# Mutating a minibinder against HypA

The target was HypA, a hydrogenase maturation factor from a Bacteroidota bacterium. Its binding site combined a helical face, a stretch near the N-terminus and a strand near the C-terminus.

Target sequence: MYLILHLKQQHMHELSIAINIVEIVEDHAGGPDGSAVTEVELDIGQNSGVVLEALQFALEEAVKSSVMAAARIKINDIPAICKCLSCAHEFVPEDIITPCPKCGHLYSDNIQGGEMKIKAIRF

Starting 87-residue minibinder: GETFELEPRELSLEQIKKLNRKLARRFSPRVQELVEEAINAPIEELERIYREIERQLEREGKPYAKIFLPFVGVLIAAIIRDRLAAQ

This is the structural model for those sequences.
């Protein structure tokens, strides 16, 4: 029982995000002149908690019965960047806890990689 | 242009069933049958069915099998939640 619940938590975001994308695009369907949606561009950060391959898999099926069925999906994979709270060195985190590679301090701010948005809907 | 923030939200059981059925179409009729069996099974059988899906996906070796299995986990957890709430 616990194993199944843990697996649920790992990927619930990807399913709901795929549905959320389709809903937002459908709310804006038709463009300025009723044109069909040709491309949807997404910004997804590496520190967003989203597994890109899982999102892509969910989207491939979620779009088939929607206004996005023929649209190209472009996903921008935005790198995670941290800034050390001690020395201000900027670095790419390798794990949940990554000591600053310059000074060894354990605490940093996430300054990039939290993105989870539709960047553009093109008609 | 205009941008839109994406927000994870709670999905209904029916939304989760619908998407899992669609995703299962990427796999064999046996996988599809097992997903339907899970949707209709009593709670005590769900772990057995999950493991059977896992084994079947490993036998088939198709692309995305490792990504699909956790989505089946979401389905099963949602079924359990729904049935416990009905008690």
């Amino acid at each position: 029982m616990y194993l199944i619940l843990h697996l649920k938590q790992q990927h619930m975001h990807e399913l709901s995000i795929a549905i959320n994308i389709v809903e937002i695009v459908e709310d804006h369907a038709g463009g300025p002149d009723g044109s069909a949606v040709t491309e949807v561009e997404l910004d997804i950060g590496q520190n967003s908690g989203v597994v890109l391959e899982a999102l892509q898999f969910a989207l491939e099926e979620a779009v088939k019965s929607s206004v996005m069925a023929a649209a190209r999906i472009k996903i921008n994979d935005i790198p995670a960047i941290c800034k050390c709270l001690s020395c201000a060195h900027e670095f790419v985190p390798e794990d949940i806890i990554t000591p600053c590679p310059k000074c060894g301090h354990l605490y940093s701010d996430n300054i990039q990689g939290g993105e989870m948005k539709i960047k553009a809907i093109r008609f | 242009g205009e941008t839109f923030e994406l927000e994870p939200r709670e999905l209904s059981l029916e939304q989760i069933k619908k998407l899992n059925r669609k995703l299962a179409r990427r796999f064999s009729p046996r996988v599809q049958e097992l997903v339907e069996e899970a949707i209709n099974a009593p709670i005590e059988e769900l772990e057995r069915i999950y493991r059977e899906i896992e084994r079947q996906l490993e036998r088939e070796g198709k692309p995305y099998a490792k990504i699909f299995l956790p989505f089946v986990g979401v389905l099963i957890a949602a079924i359990i939640r729904d049935r416990l709430a009905a008690q």

All structures and outcomes here were computed, not measured in a lab. Each design was compared with the template, meaning the best design so far.

## L to Y at position 23, R to K at 81

Binder L23 rested against target F57 and E61, while R81 sat near the target's similarly charged K8. Our model suggested that these mutations hindered recognition of the target, and they were dropped. The complex could not be placed reliably, so crowding by the larger tyrosine was only a possible explanation.

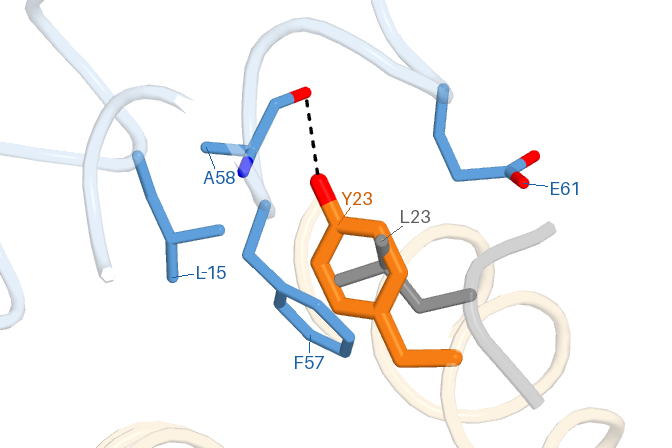
L to Y at position 23 (old side chain gray, new orange), with target L15, F57, A58 and E61 in blue. Dashes in these pictures mark polar contacts in a single prediction; the discussion ignores those that don't recur across predictions.

## Q to E at position 15, Y to K at 64

In the binder's first helix, Q15 grazed target I19, while loop residue Y64 leaned on target F57. Together, the mutations increased predicted affinity, and this design became the template.

Binder K64 kept the F57 contact, and its positive charge may have suited the nearby target acids E53 and E60. E15 landed near target E23, a pairing of like charges that did not explain the gain.

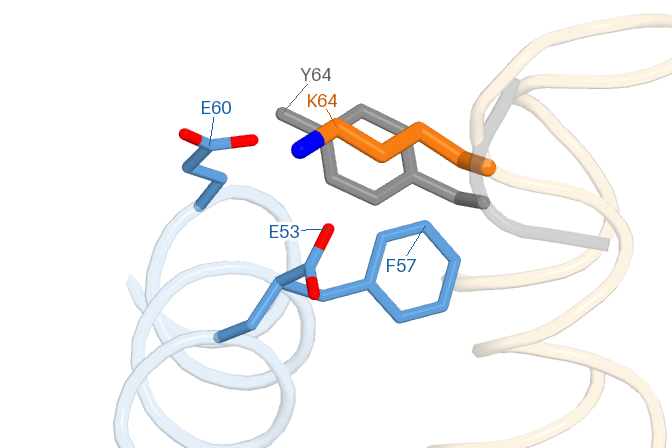
Y to K at position 64, with target E53, F57 and E60.

## L to E at position 23, E to I at 47

Binder L23 touched target F57 and E61, and E47, in the third helix, touched target L3. The predicted consequence was far worse binding, so the template stayed. No dependable arrangement emerged, but an acid beside target E61 would plausibly have replaced hydrophobic packing with repulsion.

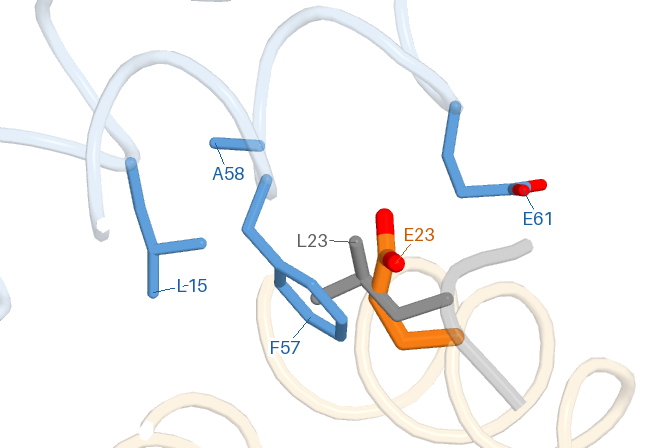
L to E at position 23, with target L15, F57, A58 and E61.

## K to Y at position 22, R to E at 26

On the binder's first helix, K22 hydrogen-bonded to target S65, and R26 formed salt bridges with target E60 and E61. Predicted binding moved downward, and neither mutation was kept.

Y22 lost the hydrogen bond, and E26 faced target E61 with the same charge. Reversing the charge opposite this acidic patch was the likeliest cause, though it was not tested alone.

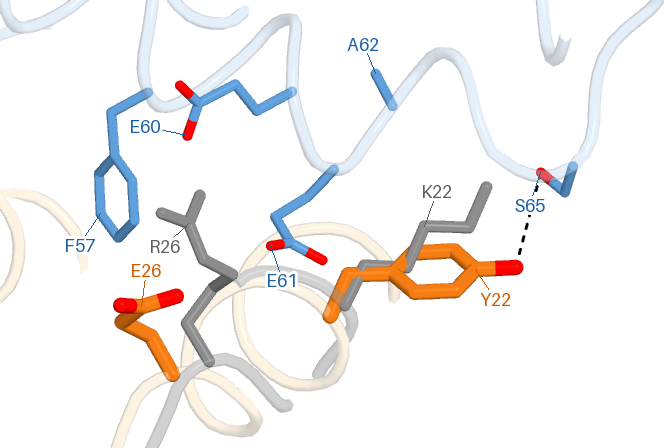
R to E at position 26 and K to Y at 22, with target F57, E60, E61 and S65.

## E to A at position 2, Y to V at 50, I to V at 67

Binder E2 skimmed the target strand, Y50 touched target L7 and hydrogen-bonded to the backbone of target K8, and I67 met target E53, A54 and F57. The mutations weakened modelled binding and were discarded.

V50 lost the hydrogen bond, while V67 kept its neighbors with a shorter side chain. Either the missing bond or looser packing could have mattered.

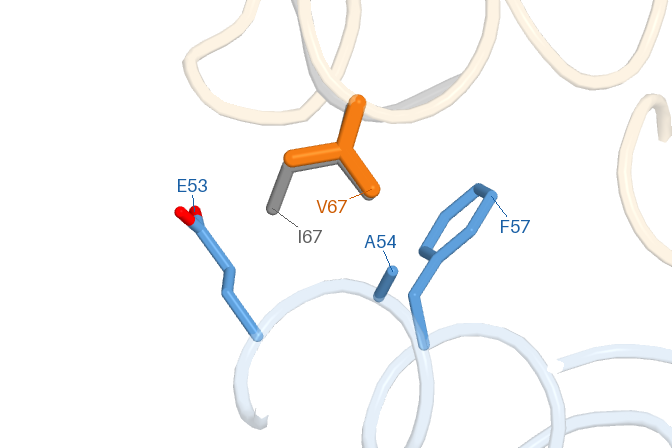
I to V at position 67, with target E53, A54 and F57.

## K to Q at position 22, P to A at 70

Binder K22 contacted target E61 and S65. P70, in the fourth helix, lay against target K8, Q10 and H11, with a backbone hydrogen bond to Q10. Predicted affinity improved over the template, and both mutations were carried forward.

Q22 hydrogen-bonded to the backbone of target E61, while A70 only brushed the target loop. Elsewhere, binder K64 gained a salt bridge with target E53. The new bonds may have helped, as may alanine's better fit to a helix.

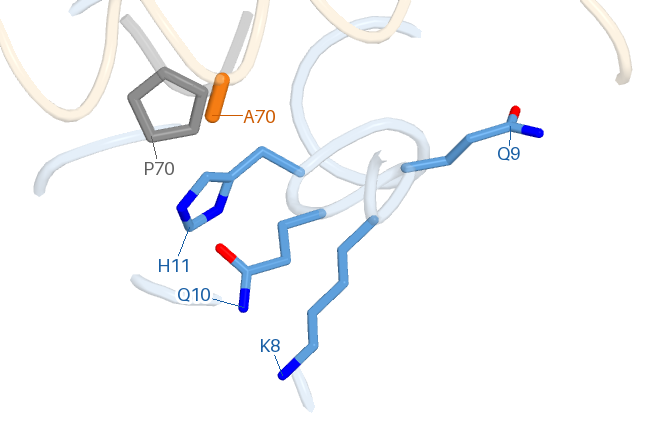
P to A at position 70, with target K8, Q9, Q10 and H11.

## E to K at position 2, T to E at 3

In the binder's N-terminal loop, E2 grazed target K119 and T3 packed against it. Our model suggested that the mutations left recognition about the same, and the template was retained.

E3 formed salt bridges with target K117 and K119. Placing binder K2 near those lysines may have offset the attraction, although its contact was slight.

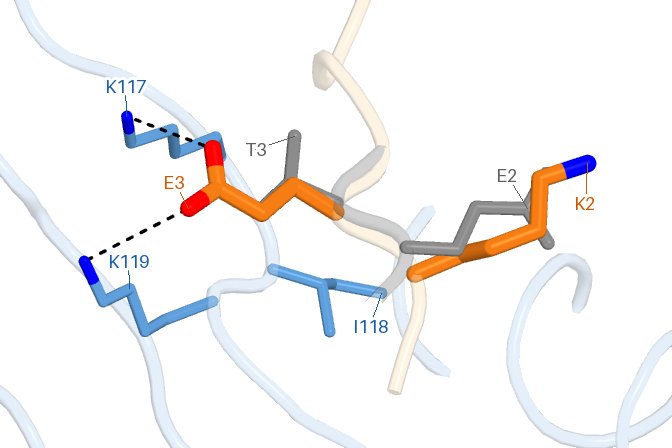
T to E at position 3 and E to K at 2, with target K117, I118 and K119.

## F to Y at position 27, E to V at 47

Binder loop residue F27 touched target F57. E47 lay against target L3 and I4 and hydrogen-bonded to the backbone of target M1. The changes decreased predicted affinity and were set aside.

Both replacements kept only glancing contacts, and binder Q22 lost its hydrogen bond. Valine's side chain cannot hydrogen-bond, and tyrosine's hydroxyl may have suited the packing around target F57 poorly.

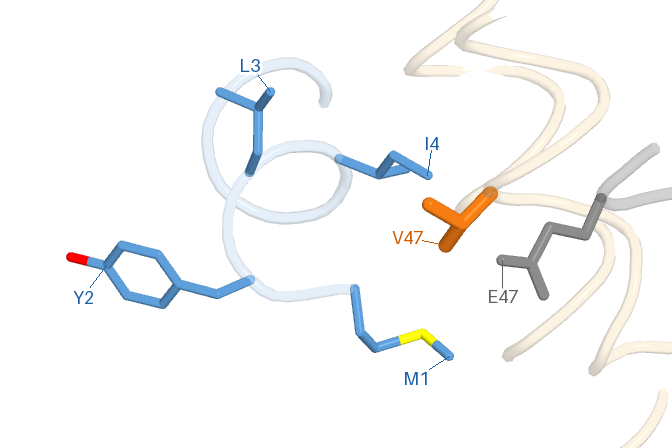
E to V at position 47, with target M1, Y2, L3 and I4.

## T to E at position 3, N to M at 20, I to V at 80

Binder T3 touched target K119, N20 had no consistent target partner, and I80 touched target I4. The predicted result was better binding, and all three mutations entered the template.

E3 formed a salt bridge with target K117, V80 still met target I4, and M20 made no steady contact. Charge pairing offered a plausible reason, but E3 had brought no gain alongside K2, so the other mutations may have contributed.

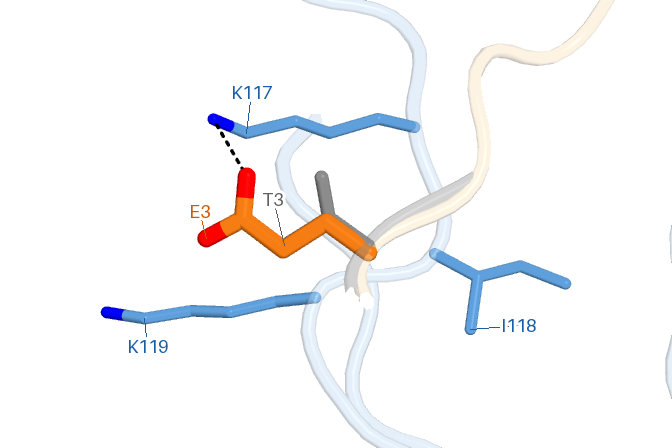
T to E at position 3, with target K117, I118 and K119.

## F to V at position 71, G to V at 73

In the binder's fourth helix, F71 nestled among target H11, L15, A54, F57 and A58, while G73 skimmed target L7 and K8. Predicted binding fell steeply, and the design was dropped.

V71 reached only target M12 and L15, and V73 touched target L7. Valine was probably too short to fill the space left by the aromatic ring, though added bulk at 73 could also have hurt.

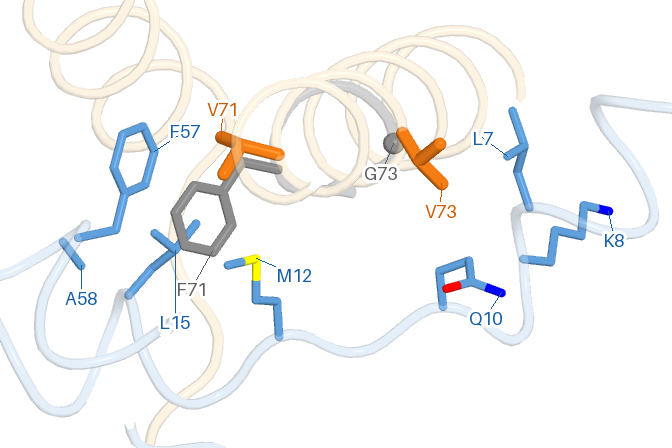
F to V at position 71 and G to V at 73, with target L7, M12, L15, F57 and A58.

## E to K at position 15, L to R at 23

Binder E15 sat near target E23, and L23 lay against target F57 and E61. These mutations greatly weakened predicted binding and were not kept.

The modelled complex was too uncertain to interpret. However, tyrosine, glutamate and arginine at binder position 23 had all accompanied such uncertainty, suggesting a need for a compact hydrophobic residue, although none was tested alone.

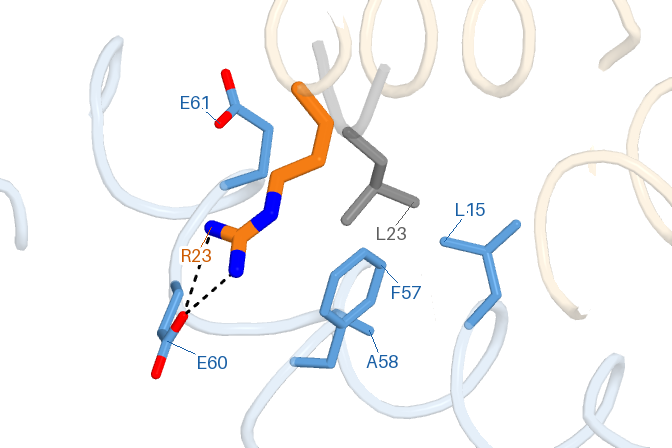
L to R at position 23, with target L15, F57, E60 and E61.

## F to L at position 27, K to Y at 64, F to V at 68

Binder F27, K64 and F68 all touched target F57, with K64 also reaching target E53. Computed affinity declined sharply from the template, which stayed in place.

Y64 and V68 still met target F57, but L27 scarcely reached it, and Y64 lost target E53. Shrinking two phenylalanines probably loosened the enclosure around the target's ring, and losing lysine's charge may have added to the cost.

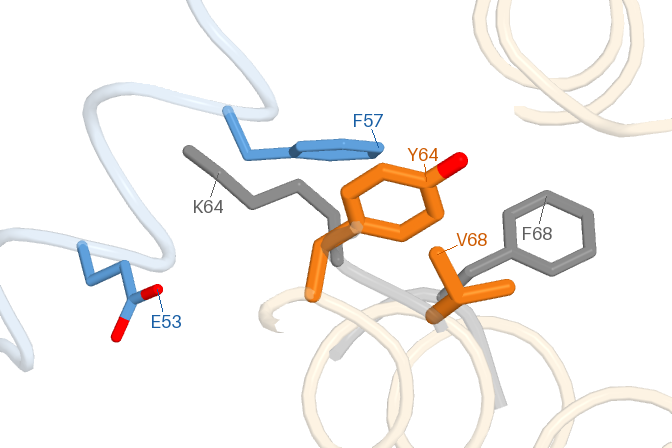
K to Y at position 64 and F to V at 68, with target E53 and F57.

## E to P at position 5, E to Q at 15, K to R at 64

Binder E5 brushed target N20, I24, M116 and K117, E15 sat near target E23, and K64 met target E53 and F57. Our model suggested essentially unchanged recognition, so the template stood.

P5 remained peripheral, Q15 hydrogen-bonded to target E23, and R64 formed salt bridges with target E53 and E60. Binder P8 lost contact with target I17, but the contacts did not clearly explain the tie.

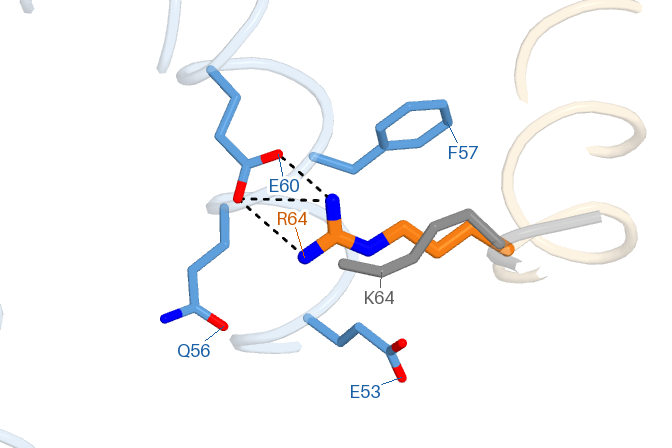
K to R at position 64, with target E53, Q56, F57 and E60.

## L to F at position 19, K to G at 64, I to T at 67

Binder L19 fitted against target L15, I19 and A62. Binder K64 and I67 both touched target E53 and F57. The changes lowered predicted affinity and were discarded.

F19 traded target I19 for A58, G64 and T67 lost target E53, and binder Q22 and R26 lost their bonds to target E61. The larger ring may have shifted the first helix while the smaller residues thinned the packing.

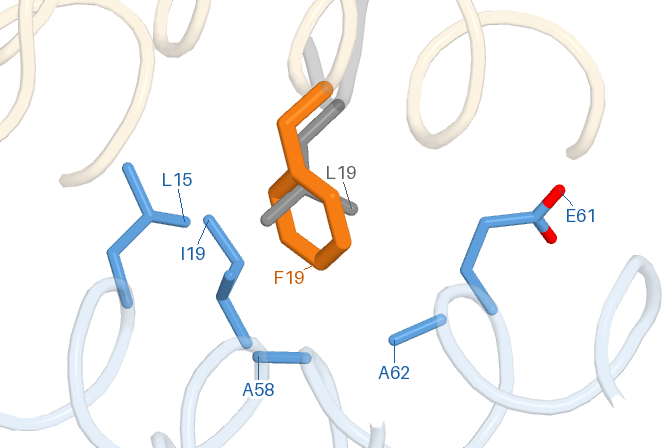
L to F at position 19, with target L15, I19, A58 and A62.

## I to A at position 16, L to K at 19, K to A at 64

Binder I16 grazed target M12, L19 met target L15, I19 and A62, and K64 met target E53 and F57. Binding worsened in the prediction, leaving the template unchanged.

A16 had no steady contact, K19 only brushed target A62, and A64 retained just target F57. Lysine was probably a poor match for the hydrophobic patch that leucine had covered.

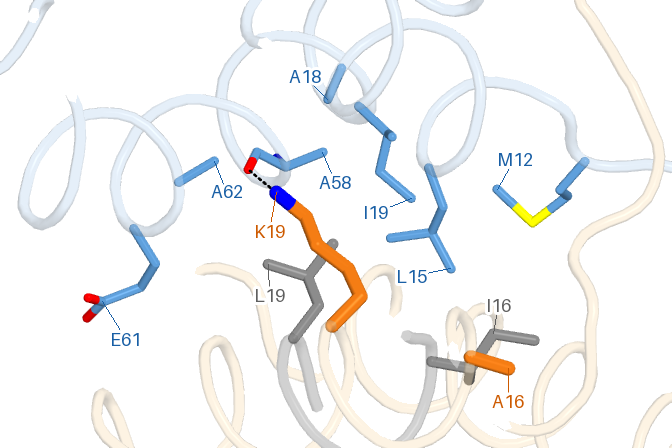
L to K at position 19 and I to A at 16, with target M12, L15, I19 and A62.

## F to R at position 4, E to V at 5, L to Y at 19

Binder F4 sat among target I24, H28, I118 and I121, E5 skimmed the same region, and L19 covered target L15, I19 and A62. Predicted binding dropped far below that of the template, and the mutations were rejected.

R4 kept the backbone hydrogen bond to target I118 but packed only against I121, and V5 stayed peripheral. Y19 hydrogen-bonded to the backbone of target A58 but lost target I19. Lost hydrophobic packing at 4 and extra bulk at 19 were both plausible causes.

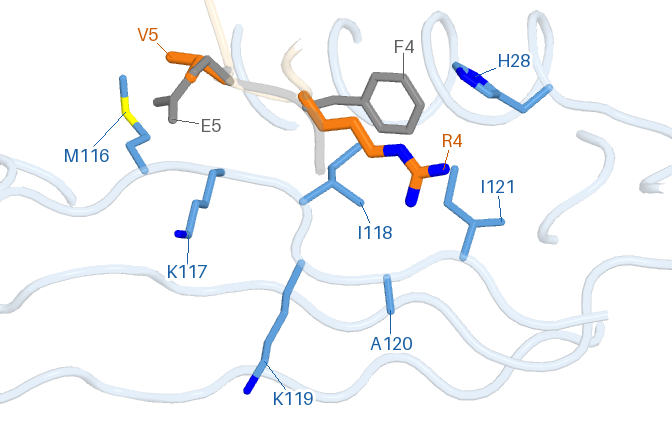
F to R at position 4 and E to V at 5, with target H28, K117, I118 and I121.

## What the predictions favored

The best design was predicted to bind far better than the start, with a confidently modelled interface. It carried T to E at position 3, Q to E at 15, N to M at 20, K to Q at 22, Y to K at 64, P to A at 70 and I to V at 80.

Final sequence: GEEFELEPRELSLEEIKKLMRQLARRFSPRVQELVEEAINAPIEELERIYREIERQLEREGKPKAKIFLAFVGVLIAAIVRDRLAAQ

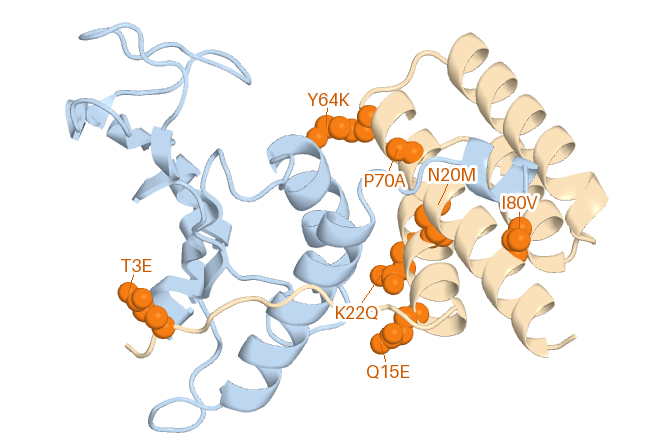
The final complex, with the target pale blue, the binder pale orange and side chains that differ from the start as orange spheres.

Because mutations came in groups, individual preferences remained inferences. On the target's helical face, the predictions favored close hydrophobic packing around L15 and F57, supplied by binder leucines at 19 and 23, isoleucine at 67 and phenylalanines at 27, 68 and 71. Along the target strand, binder F4 and L6 combined hydrophobic side chains with backbone hydrogen bonds to target I118 and M116.

Around that core, the predictions favored binder arginine at 26 facing target E60 and E61, lysine or perhaps arginine at 64 near target E53, and possibly glutamate at 3 facing target K117. Binder Q22 and A70 were favored as a pair, while extra salt bridges did not guarantee a gain. The changes to avoid were charged or bulkier residues at binder positions 19 and 23, an acid at 26, and small or charged replacements for the interface phenylalanines.